The target is the ethyl tert-butyl ether degradation protein EthD from Cyanobacteriota, possibly a single domain of it.

Target sequence: MMIKFVYCIRKRADLSDEEFHTYWREKHEAFIRTLTKTLRAKKYIQSHTINTPINAELVRGRGLDTPAYDGVTEIWWESMEDFLASVNSPEGMEAAQRYIAGRCKLC

Starting nanobody, numbered sequentially rather than by an antibody scheme: QVQLQESGGGLVQPGGSLRLSCAASGSSVSNAVMGWYRQAPGKQRELVAAISSGGDTLYADSVKGRFTISRDNAKNTVYLQMNSLKPEDTAVYYCTALDLSDFRYYWGQGTQVTVSS

The predicted pose of the binder on its target:
């Protein structure tokens, strides 16, 4: 059974929305896609939150006490066994450390 | 931050059993991938066993059928039951936690297991 991990993202406070989405789309995504291939991920999806007044209306209507996330990353593996084997391999551990370094530039 | 402390290592005769424990502190590991690695002198560190937050397991071929990884999230602890121990199981055993939110790996200091007559 395929599995999916969903990561909700908030940008660094010192980045404008344009800086965050441009960097994430154009630079960080390419970097992360290279690393997720080493991690044997089957699919990687990047969803960018659009800047619209509806976001605040949805947060308020749902009674949430935090604003909308700036984006969502979804990463898929063929199975839990494939995931465990990947992240516990030497190359997978190295790729995960590079993922941390790349994420720190955005979040 | 997560701190991991292994215990339960020692000297045991071939064919014997040991149970390693790894207590986590600093934060909950209930959502982490937990694992055991070992390193024998002059060899590279190798995976022994891993367990997901949902209880899915992975074992090295060399320990399948002899070792069992388990977790007790209420105690923030992971275990390695080692049965039918062989001299080649002699190594320092390390507990690991992988935080899936940021892919950070945490390591314990290790506990020595020696299998010898």
């Amino acid at each position: 059974m395929m599995i999916k991990f969903v990561y909700c993202i908030r940008k660094r406070a010192d980045l404008s929305d344009e800086e965050f989405h441009t960097y994430w789309r154009e630079k960080h995504e390419a970097f992360i896609r290279t690393l997720t291939k080493t991690l044997r991920a089957k699919k990687y999806i990047q969803s960018h939150t659009i800047n619209t007044p509806i976001n605040a209306e949805l947060v308020r209507g749902r009674g949430l006490d935090t604003p909308a996330y700036d984006g969502v990353t979804e990463i898929w593996w063929e199975s839990m066994e494939d995931f465990l084997a990947s992240v516990n391999s030497p190359e997978g551990m190295e790729a995960a450390q590079r993922y941390i370094a790349g994420r720190c530039k955005l979040c | 931050q997560v701190q991991l402390q292994e215990s339960g290592g020692g000297l045991v005769q071939p064919g014997g059993s040991l149970r390693l424990s790894c207590a986590a502190s600093g934060s909950s590991v209930s959502n982490a991938v937990m694992g055991w690695y070992r390193q024998a002198p002059g060899k590279q560190r190798e995976l022994v066993a891993a367990i997901s937050s949902g209880g899915d397991t992975l074992y090295a071929d060399s320990v399948k059928g002899r070792f069992t990884i388990s977790r007790d999230n209420a105690k923030n602890t992971v275990y390695l039951q080692m049965n039918s121990l062989k001299p080649e199981d002699t190594a320092v055993y390390y507990c690991t936690a992988l935080d899936l939110s940021d892919f950070r790996y945490y390591w314990g200091q290790g506990t020595q297991v020696t299998v010898s007559s």

All structures and outcomes here come from computed predictions, and no affinity has been measured.

## Design 1: S52->I + F103->W

In the starting nanobody, our first baseline, S52 in CDR2 lies against the target's M80 and L84. F103 in CDR3 rests on the target's Y99 and I100.

The complex between the target and the S52->I + F103->W variant is predicted to be far tighter than the baseline complex, so both mutations are carried forward. I52 touches M80. W103 reaches the target's W77, F83, V87, A96 and I100 and forms a hydrogen bond to its Y7. Tryptophan plausibly fills this hydrophobic pocket better, and its ring NH offers a donor that phenylalanine lacks. Since the mutations arrive together, this design alone cannot divide the credit.

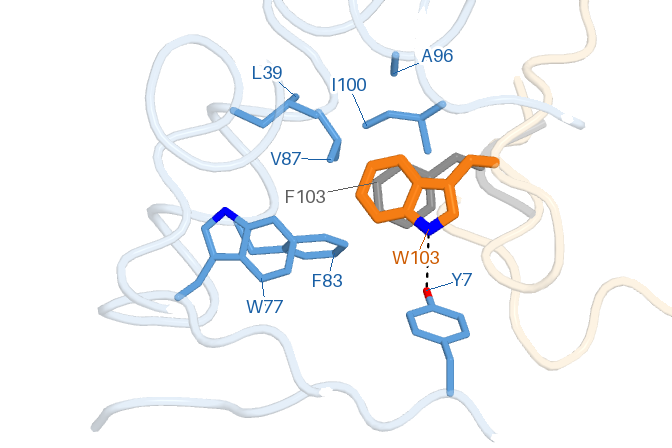
F103->W among the target's Y7, W77, F83, V87, A96 and I100, with the old side chain in gray, the new one in orange and target residues in blue. Only one of the repeated predictions is pictured each time, with dashes for its possible hydrogen bonds; the text follows the consensus of the predictions, so the two can differ.

## Design 2: V33->I + D102->T

V33 in CDR1 sits against the target's F83 and L84. D102 in CDR3 shares a backbone-to-backbone hydrogen bond with the target's G102.

It seems from the prediction that V33->I + D102->T, when placed in the baseline, is unfavorable to binding, and we keep the baseline. I33 finds no new partners with its extra carbon, while T102 loses the hydrogen bond and only grazes the target's A101 and G102. Crowding at position 33 or the missing bond could be responsible, but neither mutation is tested alone.

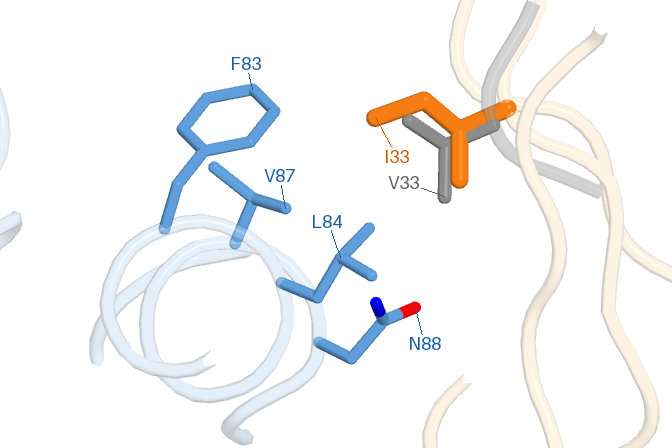
V33->I beside the target's F83, L84, V87 and N88.

## Design 3: L58->M

L58 in CDR2 covers L84 and A85 on a target helix.

Swap in L58->M and the nanobody ends up a much weaker binder in the model, so leucine stays. M58 touches the same residues, and the contacts therefore do not explain the drop. Perhaps compact, branched leucine fits this surface more snugly than flexible methionine.

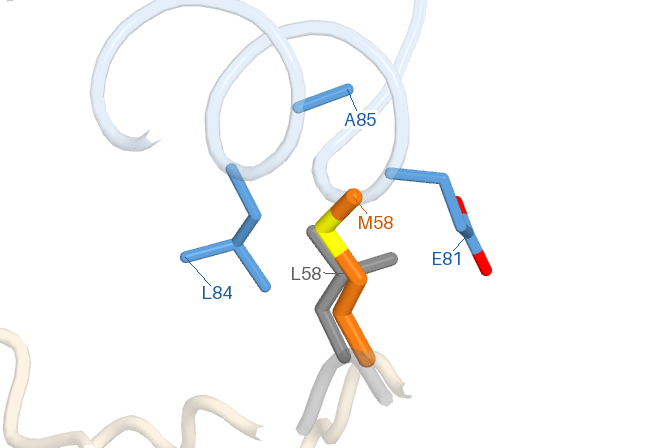
L58->M next to the target's E81, L84 and A85.

## Design 4: D56->T + L98->F + D102->T

D56 in CDR2 touches the target's M80, and L98 in CDR3 touches its V87. D102 still has its backbone hydrogen bond to the target's G102.

The predicted interaction between the target and this triple variant benefits, and it becomes the baseline. T56 extends across the target's M80, E81 and L84, F98 stays on V87, and T102 merely brushes I100 and A101. Elsewhere, the binder's I52 gains L84 and its W103 gains L35 and L39, although its V33 loses F83.

Threonine may suit position 56 because it removes a negative charge near the target's E81 and offers a methyl group to hydrophobic neighbors. No mutation is isolated here, but the hydrogen bond at position 102 is evidently dispensable in this combination.

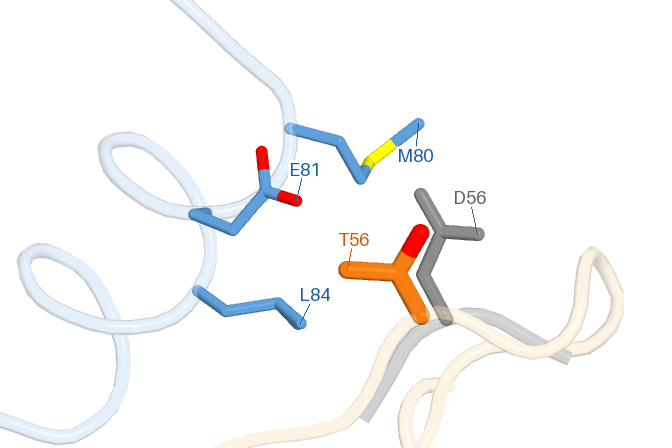
D56->T alongside the target's M80, E81 and L84.

## Design 5: F98->Y + T102->R

The binder's F98 leans on the target's V87, while its T102 has only glancing contact with the target's I100 and A101.

The complex with the F98->Y + T102->R variant is modelled as much looser than the baseline complex, and both mutations are dropped. Y98 adds the target's A96, and R102 hardly reaches I100. The binder's W103 gains packing against Y7 but loses L35 and W77, and its Y105 loses A96. The added hydroxyl or the long, charged arginine may disturb how CDR3 sits in the pocket.

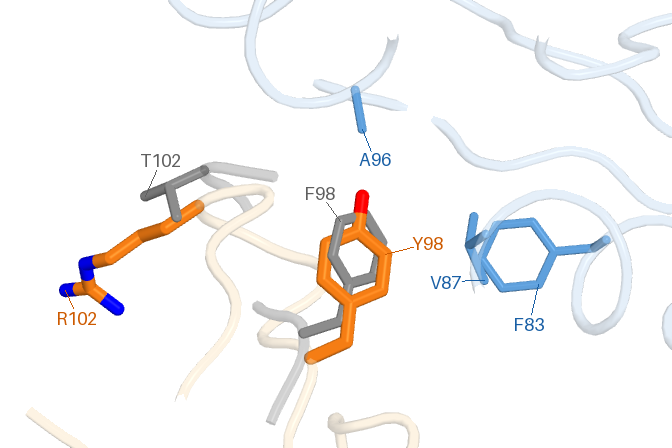
F98->Y + T102->R, shown with the target's F83, V87 and A96.

## Design 6: N31->G

N31 in CDR1 makes no lasting contact with the target.

N31->G, placed in the baseline, seems inconsequential for predicted binding, so we retain N31. G31 does not engage the target either. A side chain outside the interface probably has little to lose.

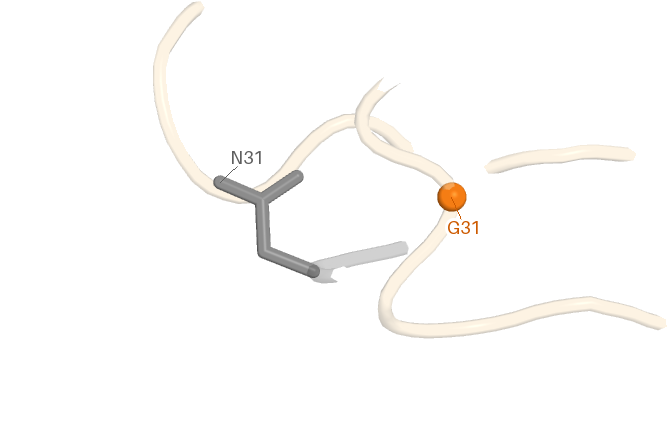
N31->G with the old binder laid onto the new pose, and no target residue near enough to draw.

## Design 7: T56->D + W103->F

Both mutations restore starting residues. The binder's T56 contacts the target's M80, E81 and L84. Its W103 hydrogen-bonds to the target's Y7 and nestles among L35, L39, W77, F83, V87, A96 and I100.

Swap in T56->D + W103->F and the expected result is a far weaker binder, leaving the baseline in place. D56 retains only M80. F103 touches Y7, A96, Y99 and I100, but loses the hydrogen bond and much of the pocket wall. The target's A96 also trades contact with the binder's Y105 for F98. Both sites give up contacts, so either could contribute.

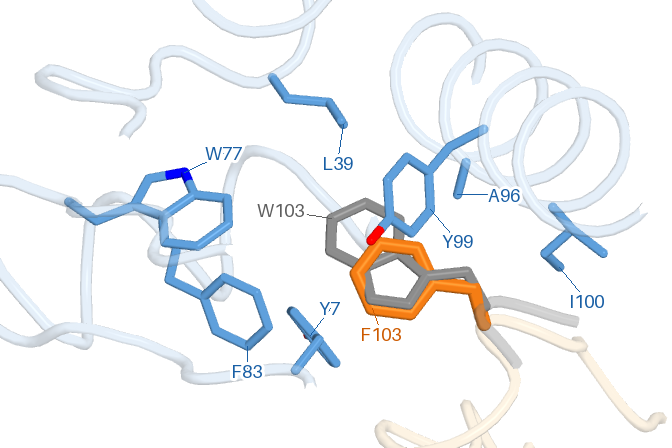
W103->F with the target's Y7, L39, W77, F83, A96, Y99 and I100.

## Design 8: W103->F

This time T56 stays, and only W103 changes, the residue that spans the target's pocket from L35 and L39 to I100 and hydrogen-bonds to Y7.

The computed interaction between the target and the W103->F variant suffers greatly, and we keep tryptophan. F103 again settles for Y7, A96, Y99 and I100, while the binder's F98 gains A96 and its I52 loses L84. This design isolates the value of W103. Being aromatic is apparently not enough: the pocket seems to need the larger ring, its hydrogen bond, or both.

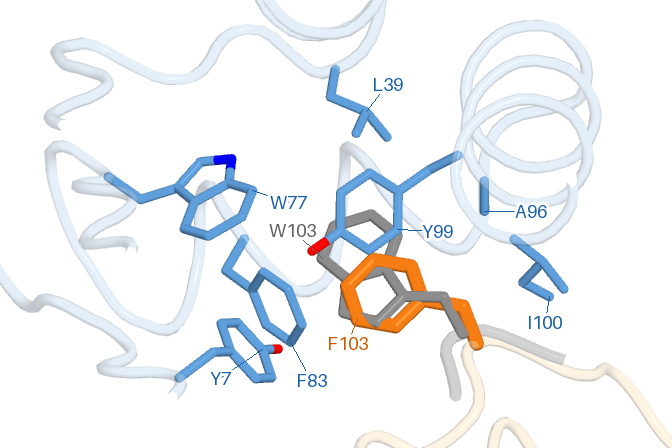
W103->F on its own, among the target's Y7, L39, W77, F83, A96, Y99 and I100.

## Design 9: S101->A

S101 in CDR3 just skims the target's Y7.

The S101->A variant is predicted to bind the target about as tightly as the baseline, which we keep. A101 skims Y7 in the same way, suggesting that the serine hydroxyl adds little. The binder's W103 loses the target's L35, apparently at little cost.

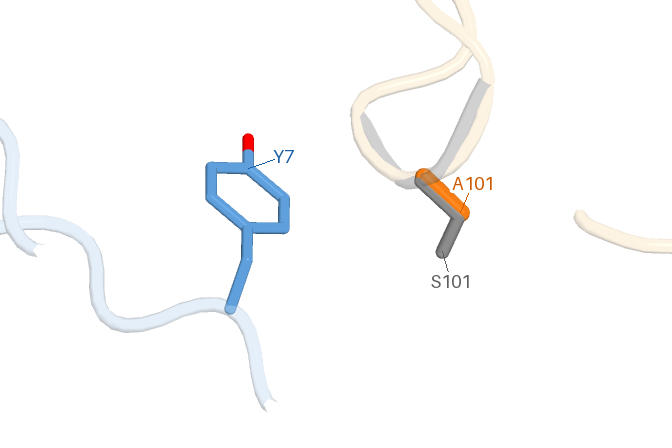
S101->A near the target's Y7.

## Design 10: T57->L

T57 in CDR2 makes only faint contact with the target's L84.

In the model, T57->L appears strongly unfavorable to binding and is not carried forward. L57 has no stable target partner. The binder's Y37 gains packing against the target's N88, while its W103 loses L35 and its Y105 loses A96.

These small shifts hardly explain so large a drop. Threonine, which branches close to the backbone and favors extended conformations, may help hold its neighbors T56 and L58 in position.

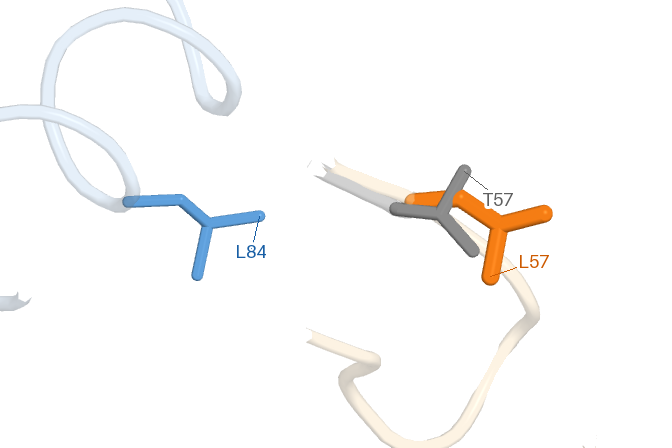
T57->L near the target's L84.

## Design 11: A50->T + T57->W

In CDR2, A50 lightly touches the target's N88, and T57 lightly touches its L84.

With A50->T + T57->W swapped in, the nanobody ends up a much weaker predicted binder, and the baseline stands. T50 now presses on L84 and N88, and the binder's Y37 also gains packing against N88. However, W57 makes no sustained contact, and neighboring T56 loses E81 and L84. This fits the idea that T57 supports the local shape of CDR2, although crowding by T50 could also contribute.

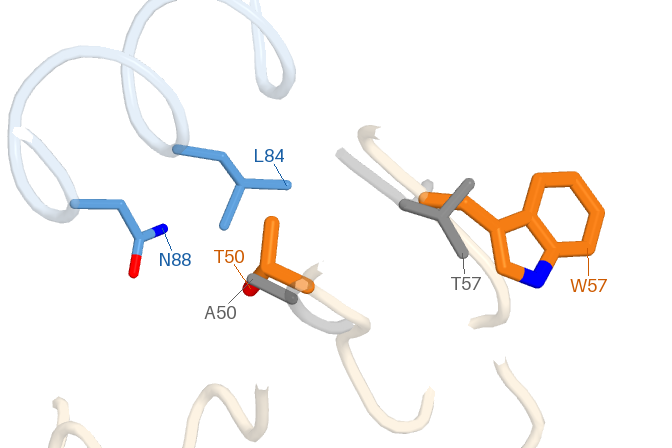
A50->T + T57->W beside the target's L84 and N88.

## Design 12: T102->S + Y105->E

The binder's T102 brushes the target's I100 and A101. Y105 in CDR3 hydrogen-bonds to the backbone of the target's V87 and lies across M93, A96 and Q97.

The predicted interaction between the target and the T102->S + Y105->E variant suffers severely, so neither mutation is kept. The model cannot place this variant reliably, leaving no new contacts to interpret. Y105->E is the likelier cause, since it replaces a well-engaged aromatic ring with a charge beside a largely nonpolar patch, but it is not tested separately.

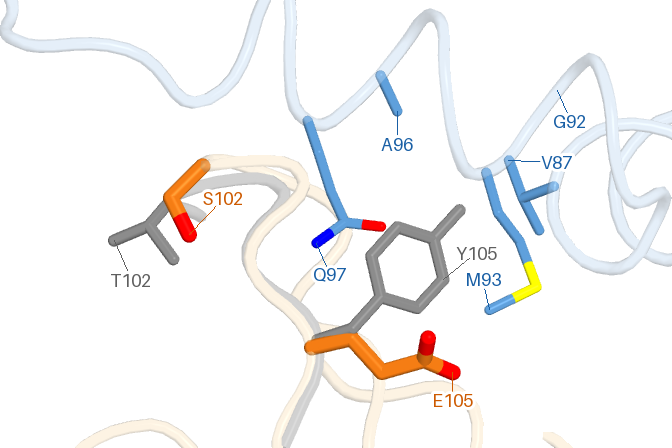
Y105->E + T102->S laid onto the baseline's pose, with the target's V87, G92, M93, A96 and Q97.

## Design 13: R104->E

In the baseline, R104 in CDR3 only grazes the target's A101.

The complex between the target and the R104->E variant is computed to be tighter than the baseline complex, and this design becomes the new baseline. E104 holds no persistent contact with the target, so direct contacts do not account for the gain. The target's R103 is nearby, and replacing a positive charge with a negative one may turn repulsion into attraction at a distance.

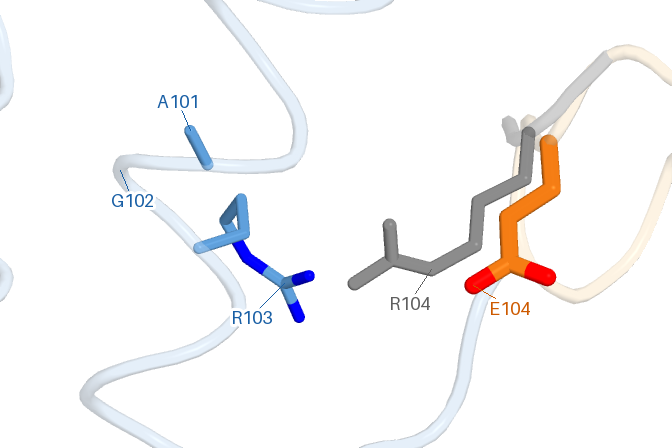
R104->E near the target's A101, G102 and R103.

## Design 14: S101->A

We now see this mutation alongside E104. The binder's S101 still sits at the edge of contact with the target's Y7.

S101->A again seems to make little difference to predicted binding, and serine stays. A101 keeps the same marginal contact, so either small side chain appears adequate.

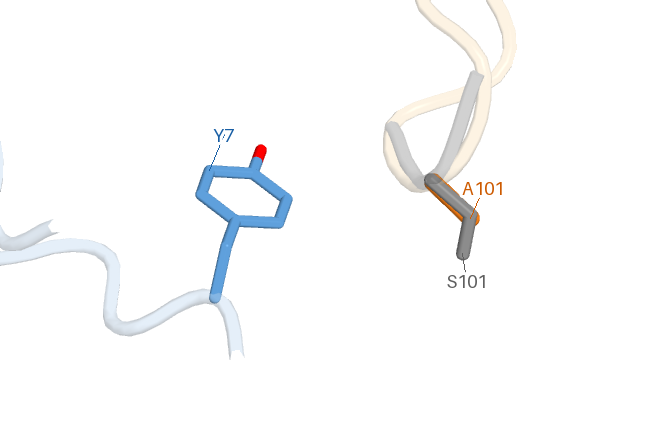
S101->A in the E104 background, next to the target's Y7.

## Design 15: L58->A + F98->Q

The binder's L58 covers the target's L84 and A85, and its F98 rests against V87.

Swap in L58->A + F98->Q and the nanobody is expected to bind far more weakly, so the baseline is retained. No trustworthy pose emerges. Shrinking one side chain and making the other polar probably strips hydrophobic cover from the same target helix. The drop agrees with the earlier sensitivity of position 58, though it cannot be assigned to either mutation.

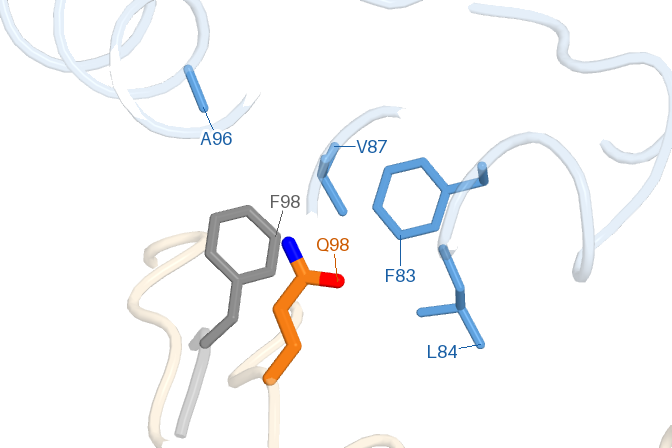
F98->Q with the target's F83, L84, V87 and A96.

## Design 16: V29->I + S101->A

V29 in CDR1 has no regular contact with the target, and S101 in CDR3 skims the target's Y7.

The modelled interaction between the target and the V29->I + S101->A variant is essentially unaffected, and the baseline stays. I29 remains off the interface, and A101 skims Y7 as serine does. Both conservative changes probably lie too far toward the periphery to matter.

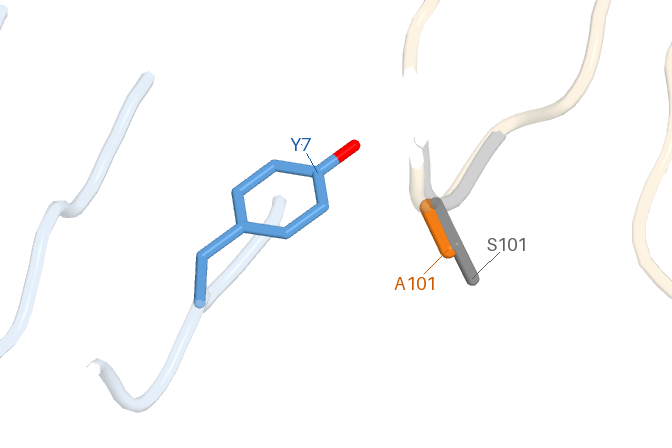
S101->A from the double variant, beside the target's Y7.

## The best design and what the target favors

Design 13 is the best overall, carrying S52->I + D56->T + L98->F + D102->T + F103->W + R104->E. It is predicted to bind far better than the starting nanobody, with a confidently modelled interface.

Its sequence: QVQLQESGGGLVQPGGSLRLSCAASGSSVSNAVMGWYRQAPGKQRELVAAIISGGTTLYADSVKGRFTISRDNAKNTVYLQMNSLKPEDTAVYYCTAFDLSTWEYYWGQGTQVTVSS

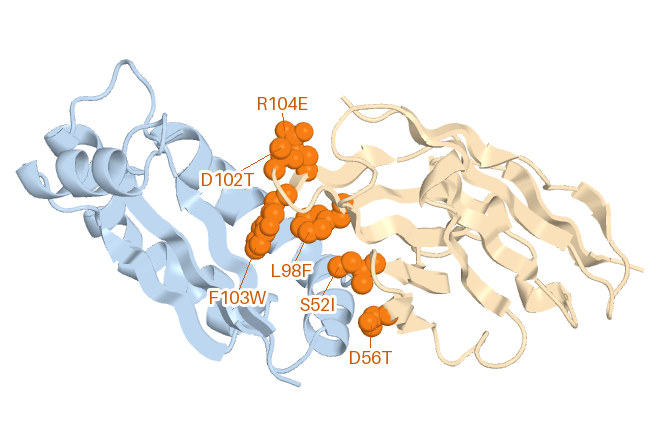
The whole final complex, with the target in pale blue, the binder in pale orange and side chains that differ from the start as orange spheres.

The predictions most clearly favor tryptophan at binder position 103. In the best design it hydrogen-bonds to the target's Y7 and fills a pocket lined by L35, L39, I75, W77, A96, Y99 and I100. Nearby, the binder's L100 contacts F5 and F83 and makes a backbone hydrogen bond to Y7.

Along the target helix from M80 to V87, the models favor close-fitting, uncharged side chains: the binder's V33, I52, T56, L58 and F98. Of these, only L58 is tested alone. Further along, the binder's Y105 and framework Y37 combine aromatic packing with hydrogen bonds, to the target's V87 backbone and N88 respectively. Framework L47 and W107 complete the surface against the target's N88 and M93.

At the binder's edges, the predictions prefer glutamate to arginine at 104 and tolerate the modest changes tried at 29, 31 and 101. They argue against phenylalanine at 103, methionine at 58 and bulky replacements for T57. More tentatively, because the evidence comes from combined mutations, they also discourage making position 98 more polar or exchanging the ring at 105 for a charge.